Researcher: The target is a toxin from Pantoea, or possibly one domain of it: MTLKISQEAQEDIHDIRRYTAKNWGKAKAIEYILQLQLTMKTLEKSPQLGIERDEIRAGARSFPCGRHIIFYRALADGIVVTAVLGQLQDPKRHL

The starting nanobody, numbered sequentially along its chain: QVQLQESGGGSVQAGGSLTLSCAASGYTSSIRAYGWFRQAPGKENEGVAAIARRIDFTTYADSVKGRFTISRDNAKDTVYLRMNSLKPEDTAIYYCASARSGTMYIDAFDYWGQGTQVTVSS

The predicted pose of the binder on its target:
């Protein structure tokens, strides 16, 4: 099983950690990053769980996690995460 | 540093259409997302639409879904907001913004334009 994270997606995750720590503290940031990582592990084992997003790129899929959407492609034995992008939300509201 | 300049604002009757444009200049390779925001008189700034620069991912406020379309032309460093079926409550100053992060919260947008007025009369 292979879980790869592109350089761009690693930067997305880094930015998410910094933003979450700034707004809700380090403990919340660690918890949230673990949630993203666990979700990525689930997708590695079951790549078909995400919604097909061929309009972005052939074979692309997306899966929601918290305040973000994980974008990935299936590999022969796992996935590559290509982006982790947020949605329009008021960051001062906790949900 | 990024500079953003909006254009295309104006007055229109309810039900009408307008298209806003925003040209980015400066260090545009750092841009990860564009957003349109608006502020009506006496109200807080709110997100309207955002688009990722790297992939075709868009998000919209519920109040504009189905009526507004965000798009981009990365070769021109330009983002657009096509506004259809305009309502008086869409009256606001509209701001273009860019972010160095794919986190599309209002606080994540680093650079802002000067704004363009959109007025919708009944």
């Amino acid at each position: 099983m292979t879980l790869k994270i592109s350089q761009e997606a690693q930067e997305d995750i880094h930015d998410i950690r910094r933003y979450t720590a700034k707004n809700w503290g380090k403990a919340k940031a660690i918890e949230y990053i673990l949630q993203l990582q666990l979700t990525m592990k689930t997708l590695e084992k079951s790549p078909q769980l995400g919604i097909e997003r061929d309009e972005i790129r052939a074979g692309a899929r997306s899966f929601p996690c918290g305040r973000h959407i994980i974008f990935y492609r299936a590999l022969a034995d796992g996935i590559v995460v290509t982006a982790v992008l947020g949605q329009l939300q008021d960051p001062k509201r906790h949900l | 540093q990024v500079q953003l300049q909006e254009s295309g604002g104006g007055s229109v009757q309810a039900g009408g259409s307008l298209t806003l444009s925003c040209a980015a200049s400066g260090y545009t390779s750092s841009i990860r997302a564009y957003g349109w925001f608006r502020q009506a008189p006496g109200k807080e700034n709110e997100g309207v639409a955002a688009i990722a620069r790297r992939i075709d991912f868009t998000t919209y406020a519920d109040s504009v879904k189905g009526r507004f379309t965000i798009s981009r032309d990365n070769a021109k460093d330009t983002v657009y907001l096509r506004m259809n079926s305009l309502k008086p409550e869409d009256t606001a100053i509209y701001y273009c913004a860019s972010a160095r992060s794919g986190t599309m919260y209002i606080d994540a947008f680093d650079y802002w334009g000067q704004g363009t007025q959109v007025t919708v009369s009944s």

Modeller: All the structures and binding outcomes discussed here come from computation, not measurement.

Researcher: What does Y105R, in the binder's CDR3, do?

Modeller: It is predicted to bind more weakly. The tyrosine lies against the target's Y19, R67, Q89 and P91. With arginine, the complex has no reliable placement, so the new contacts are unknown. The starting design remains the parent sequence.

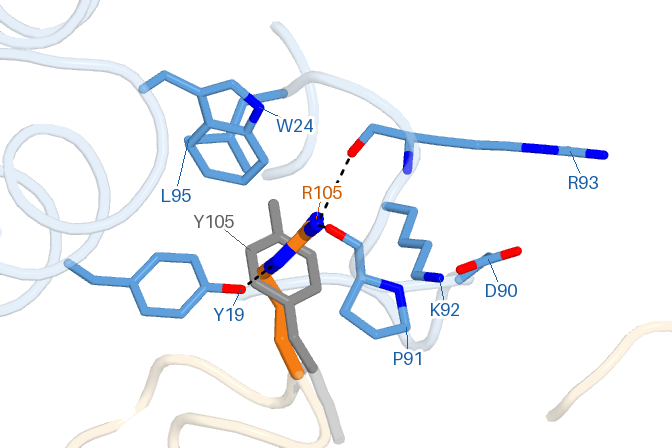
Y105R near the target's Y19, D90 and P91, with the old side chain gray, the new one orange and target residues blue. Each close-up shows one of several predicted models, with close polar atoms joined by dashes; the description keeps to bonds found in a majority of the models.

Researcher: And F57Y, in CDR2?

Modeller: That gives a predicted gain. Phenylalanine rests on a hydrophobic patch formed by the target's I69, F71 and L85. Tyrosine keeps those contacts and also reaches G86, hydrogen bonding to its backbone. The added bond probably accounts for the gain, which comes even though the binder's R32 loses its salt bridge to the target's E11. This design becomes the parent sequence.

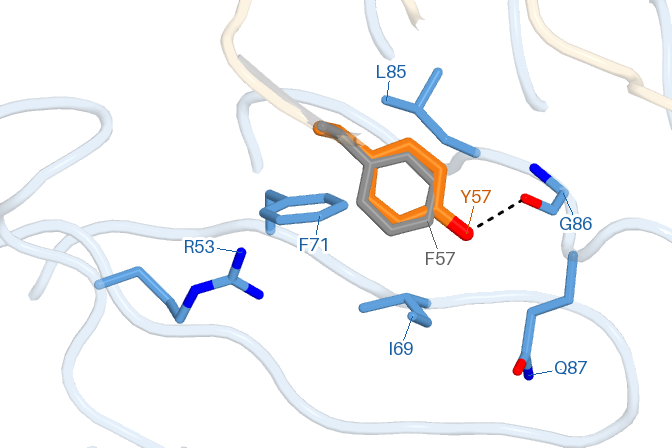
F57Y with the target's I69, F71, L85 and G86.

Researcher: How does G102F fare in CDR3?

Modeller: The prediction is a loss. Glycine forms a backbone-to-backbone hydrogen bond with the target's G86. Phenylalanine preserves it and adds contact with L85, but the binder's T59 loses touch with the target's Q87. The ring may be nudging the binder out of place.

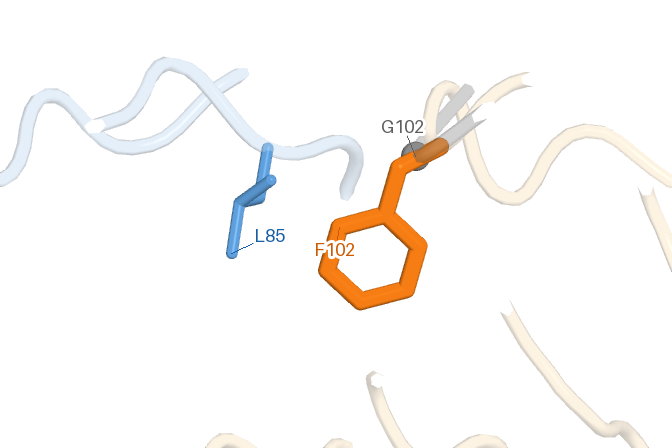
G102F beside the target's L85.

Researcher: What about T59S, in CDR2?

Modeller: Predicted binding is essentially unchanged, so the parent sequence stays. Threonine touches the target's Q87 and L88 and hydrogen bonds to the L88 backbone. Serine gives up Q87 but retains both interactions with L88, suggesting that threonine's methyl group is dispensable.

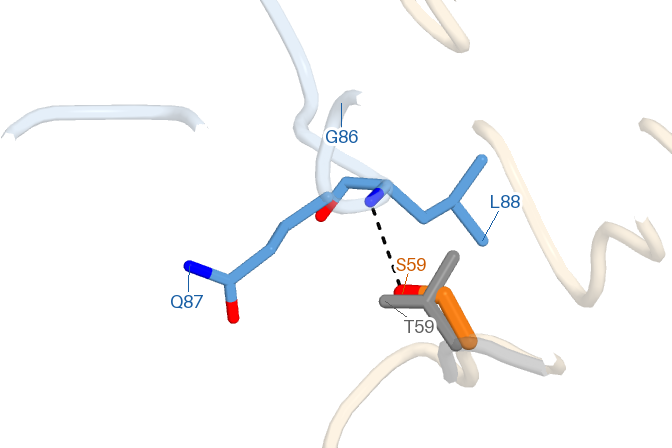
T59S with the target's Q87 and L88.

Researcher: And T59I at the same position?

Modeller: It is predicted to bind much more weakly. Isoleucine still meets the target's Q87 and L88, but it has no hydroxyl, and the hydrogen bond disappears. The binder's Y57 also loses its packing against the target's G86. Taken with serine, this points to the hydroxyl as the useful part.

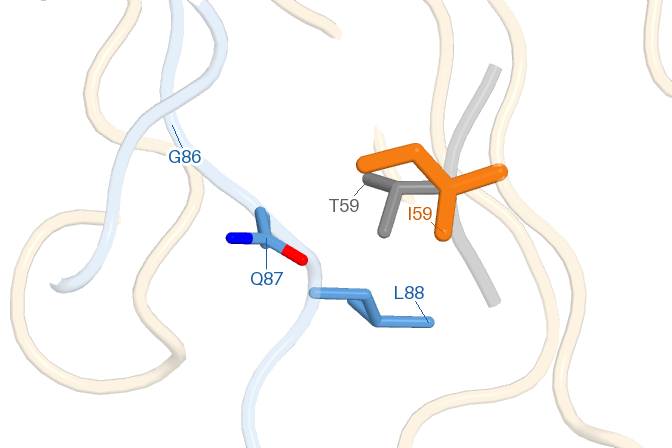
T59I alongside the target's G86, Q87 and L88.

Researcher: What happens with Y57Q?

Modeller: A large loss is predicted. Glutamine keeps contact with the target's F71 and L85 and hydrogen bonds to its R53, but gives up I69 and G86, including the backbone bond. A flexible polar side chain probably covers this hydrophobic patch less well than a flat ring.

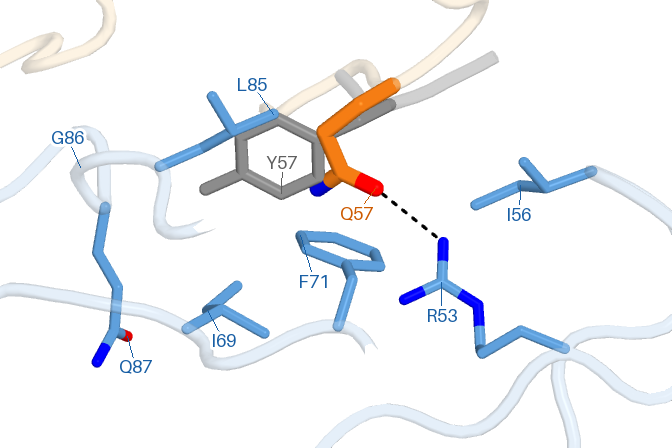
Y57Q among the target's R53, I69, F71, L85 and G86.

Researcher: How about T103N, in CDR3?

Modeller: It makes no real difference to predicted binding and isn't kept. Threonine leans on the target's Y19, whereas asparagine only grazes D15, I16, H68 and G86. Meanwhile, the binder's R32 recovers its salt bridge with the target's E11. Those shifts may cancel, or threonine may contribute little to begin with.

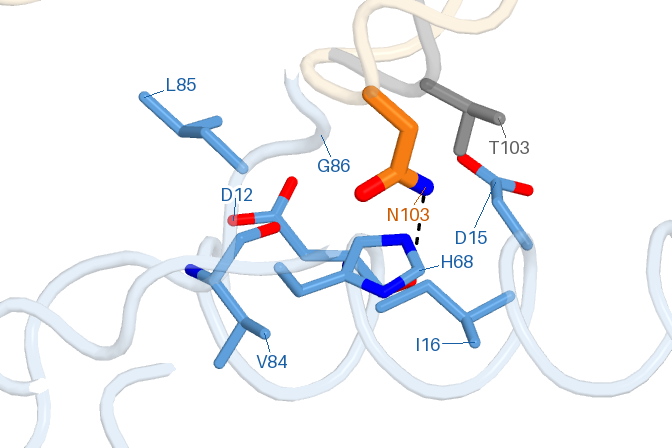
T103N near the target's D15, I16, H68 and G86.

Researcher: What does Y57P give?

Modeller: Much weaker predicted binding, with no trustworthy arrangement of the two proteins. Proline has neither the aromatic ring that covers the target's I69, F71 and L85 nor a hydroxyl to offer G86. Its constrained backbone could also distort CDR2.

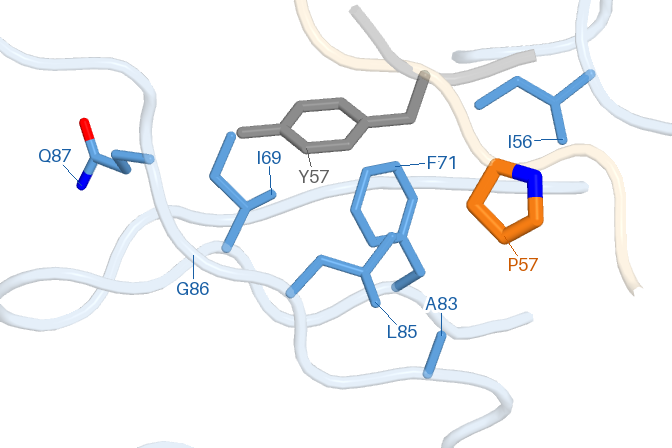
Y57P with the target's I69, F71, L85 and G86.

Researcher: And S101Y, in CDR3?

Modeller: This design is predicted to bind more weakly. Serine touches the target's D15, and tyrosine extends that to Y19, while the binder's R32 gains a salt bridge to D15. However, the binder's Y57 loses both its packing and its hydrogen bond with the target's G86, and T59 loses the target's Q87. The local additions seem to cost more valuable contacts in CDR2.

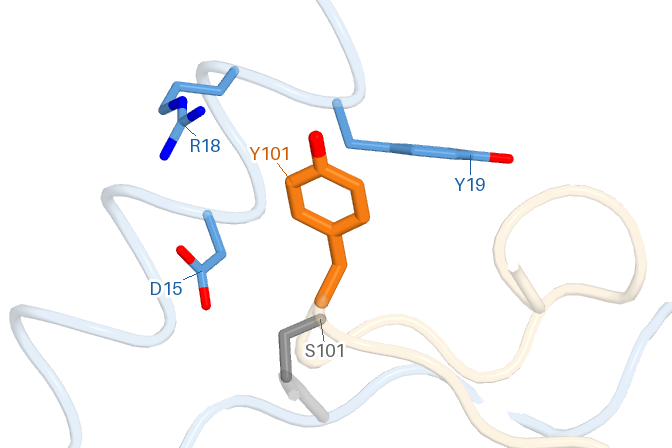
S101Y beside the target's D15, R18 and Y19.

Researcher: What is the result of A50D, in CDR2?

Modeller: A predicted loss. Alanine only brushes the target's L88. Aspartate makes fuller contact, but that sets a charge against a hydrocarbon side chain, which is probably unfavorable. The binder's T59 also stops packing with the target's Q87 and L88, and Y57 with the target's G86.

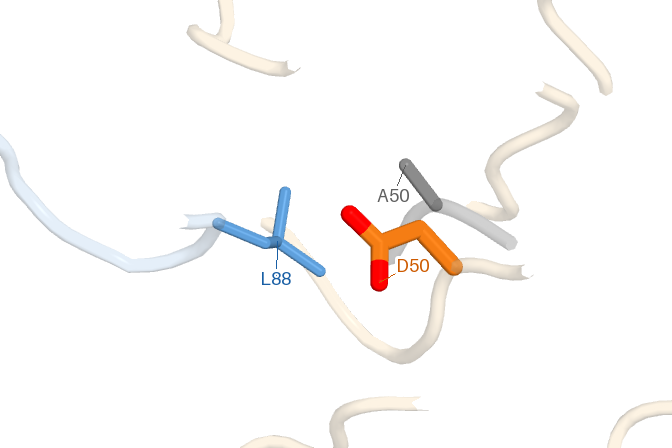
A50D next to the target's L88.

Researcher: How does G102W do?

Modeller: Predicted binding is far weaker. Glycine bonds backbone to backbone with the target's G86, but with tryptophan the model cannot place the binder with confidence. Alongside the milder loss with phenylalanine, this suggests there is little room for bulk here.

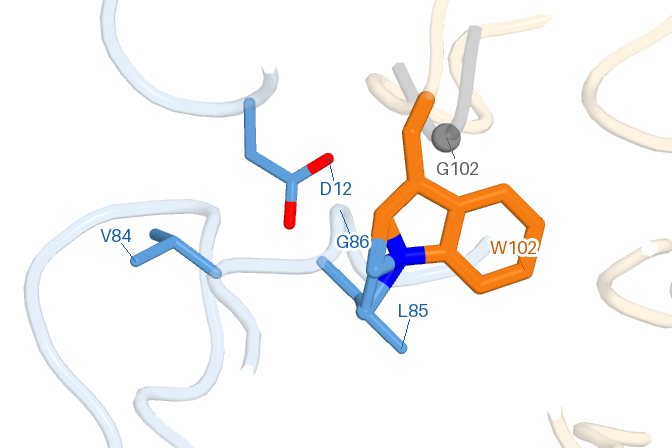
G102W near the target's D12, L85 and G86.

Researcher: What about Y57K?

Modeller: The predicted loss is large, and the binding geometry is too uncertain to read contacts from. Lysine would replace the ring with a flexible chain and bring a charge toward the target's I69, F71 and L85. Like glutamine and proline, it apparently cannot stand in for an aromatic residue.

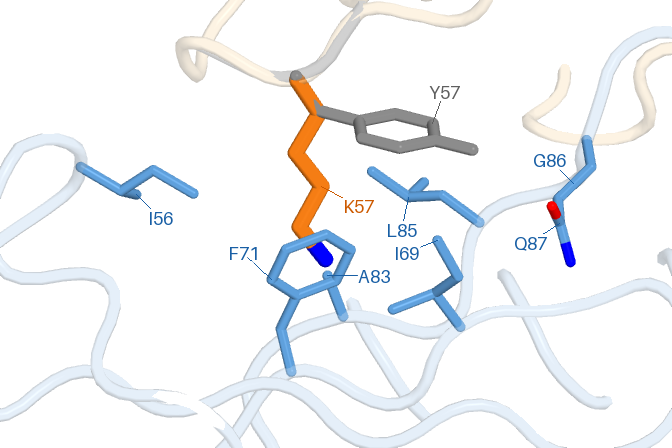
Y57K laid onto the parent sequence's pose, with the target's I69, F71, L85 and G86.

Researcher: And R32K, in CDR1?

Modeller: It is predicted to bind more tightly. In the parent sequence, arginine has no consistent partner on the target. Lysine forms salt bridges with the target's E11 and D15, which lie about a helical turn apart. The charge is the same, so the benefit probably comes from how well the shorter side chain positions it between the acids. The parent sequence now carries F57Y+R32K.

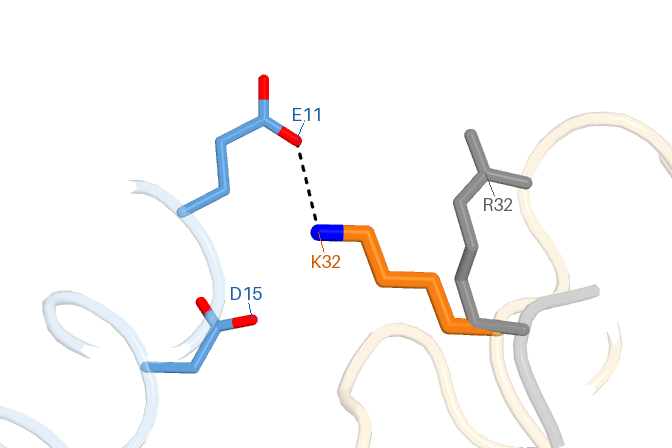
R32K with the target's E11 and D15.

Researcher: What does G102D do?

Modeller: It brings a large predicted loss. Aspartate touches the target's L85, but glycine's backbone bond to G86 is gone, and the new negative charge sits close to the target's D12. The binder's Y105 also loses the target's P91. Repulsion probably compounds the problem of fitting a side chain here.

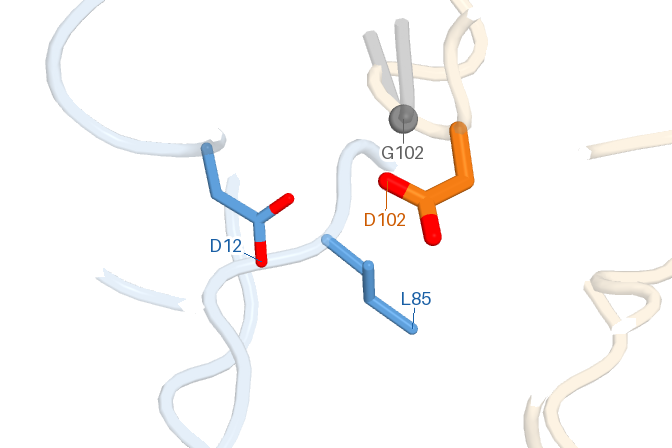
G102D between the target's D12 and L85.

Researcher: How does T59L compare?

Modeller: The design is expected to bind much more weakly. Leucine contacts the target's Q87 and L88 but cannot supply threonine's hydrogen bond to the L88 backbone, and the binder's Y105 again loses the target's P91. As with isoleucine, hydrophobic contact seems a poor substitute for a small side chain with a hydroxyl.

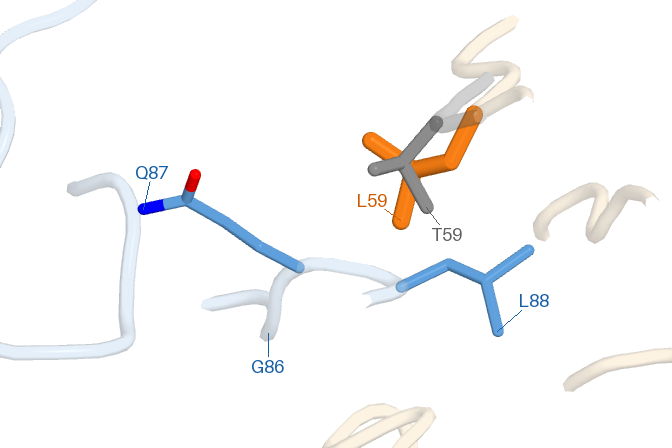
T59L with the target's G86, Q87 and L88.

Researcher: What about Y105R on the current parent sequence?

Modeller: Here it is a predicted gain. Tyrosine touches the target's Y19, R67 and P91 and hydrogen bonds to the R67 backbone. Arginine retains contact with Y19 and R67, loses the rest, and puts its positive charge near that of R67. Those contacts don't explain the improvement. The same change gives a predicted loss in the starting design, so its effect appears to depend on F57Y, R32K or both. Y105R joins the parent sequence.

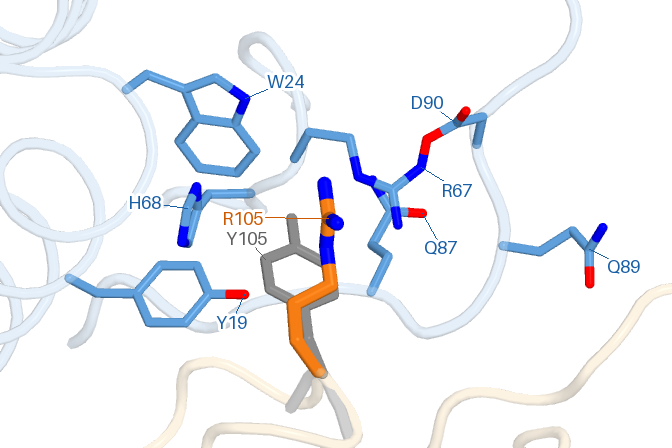
Y105R among the target's Y19, R67, Q87 and D90.

Researcher: And T103I?

Modeller: Tighter binding is predicted. Threonine touches only the target's Y19, while isoleucine spans D15, I16 and Y19 along a helix. It keeps threonine's branching but replaces the hydroxyl with more hydrocarbon, probably filling a space that threonine and asparagine leave loosely occupied. This change is carried forward too.

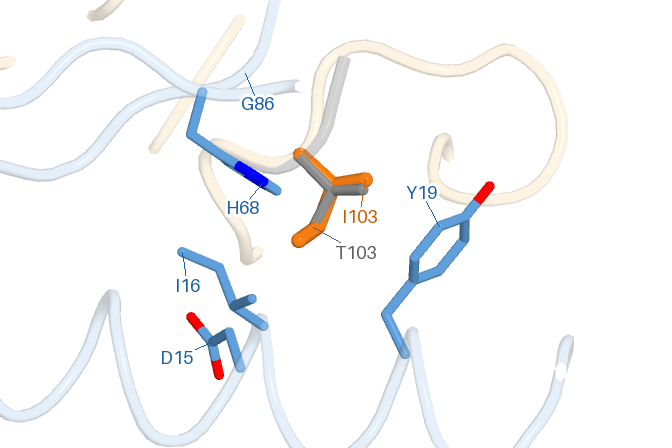
T103I against the target's D15, I16 and Y19.

Researcher: What happens with I103F?

Modeller: Predicted binding weakens sharply, so isoleucine stays. Phenylalanine keeps the target's I16 and Y19 but trades D15 for H68. Elsewhere, the binder's framework residue D62 loses a backbone hydrogen bond with the target's Q89, and the binder's R105 loses a salt bridge with the target's D90 that is present in this parent sequence. The rigid ring may be too large, displacing other parts of the interface.

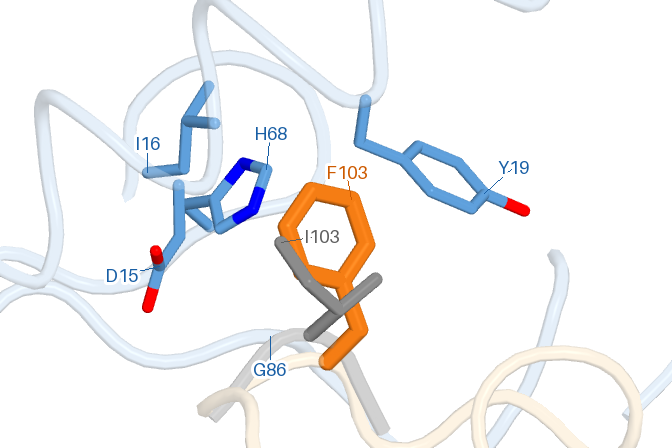
I103F with the target's D15, I16, Y19 and H68.

Researcher: Which design is best overall?

Modeller: The one carrying R32K+F57Y+T103I+Y105R. It is predicted to bind far more tightly than the starting design, and its interface is modelled with confidence.

Its sequence is: QVQLQESGGGSVQAGGSLTLSCAASGYTSSIKAYGWFRQAPGKENEGVAAIARRIDYTTYADSVKGRFTISRDNAKDTVYLRMNSLKPEDTAIYYCASARSGIMRIDAFDYWGQGTQVTVSS

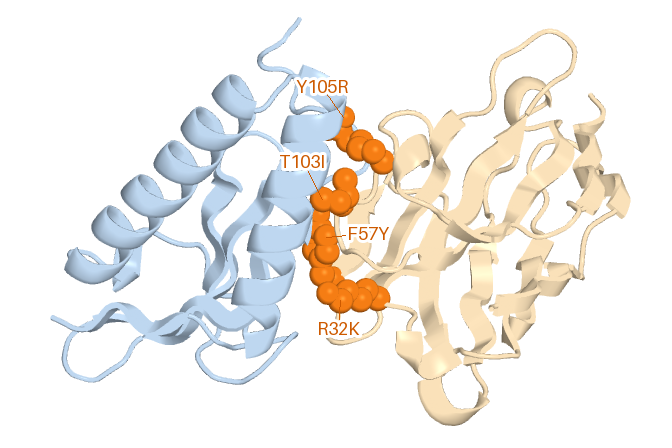
The whole final complex, with the target pale blue, the binder pale orange and the side chains that differ from the start as orange spheres.

Researcher: So what does this target want from a binder?

Modeller: The predictions favor an aromatic residue at binder position 57 over the target's I69, F71 and L85, preferably tyrosine, which also bonds to the G86 backbone. The target's loop offers further backbone hydrogen bonds, which favor glycine at binder position 102, facing G86, and threonine or serine at 59, facing L88.

Along the target's helix, the predictions favor lysine at binder position 32 for E11 and D15, and a medium-sized hydrophobic residue, isoleucine, at 103 for D15, I16 and Y19. Arginine at 105 is favored only with F57Y+R32K already present. In the final model it touches the target's Y19, bonds to the Q87 backbone and pairs with D90. The binder's R54, salt bridged to the target's D12, and I55, on the hydrophobic patch, also carry the interface, though neither is varied here.

On the binder, the predictions argue against glutamine, proline or lysine at 57, hydrophobic replacements for the hydroxyl at 59, aromatic bulk at 101, 102 or 103, and aspartate at 50 or 102. Several of those changes add a local contact while disturbing others, so the favored side chains are those that fit their own site and leave the surrounding backbone hydrogen bonds intact.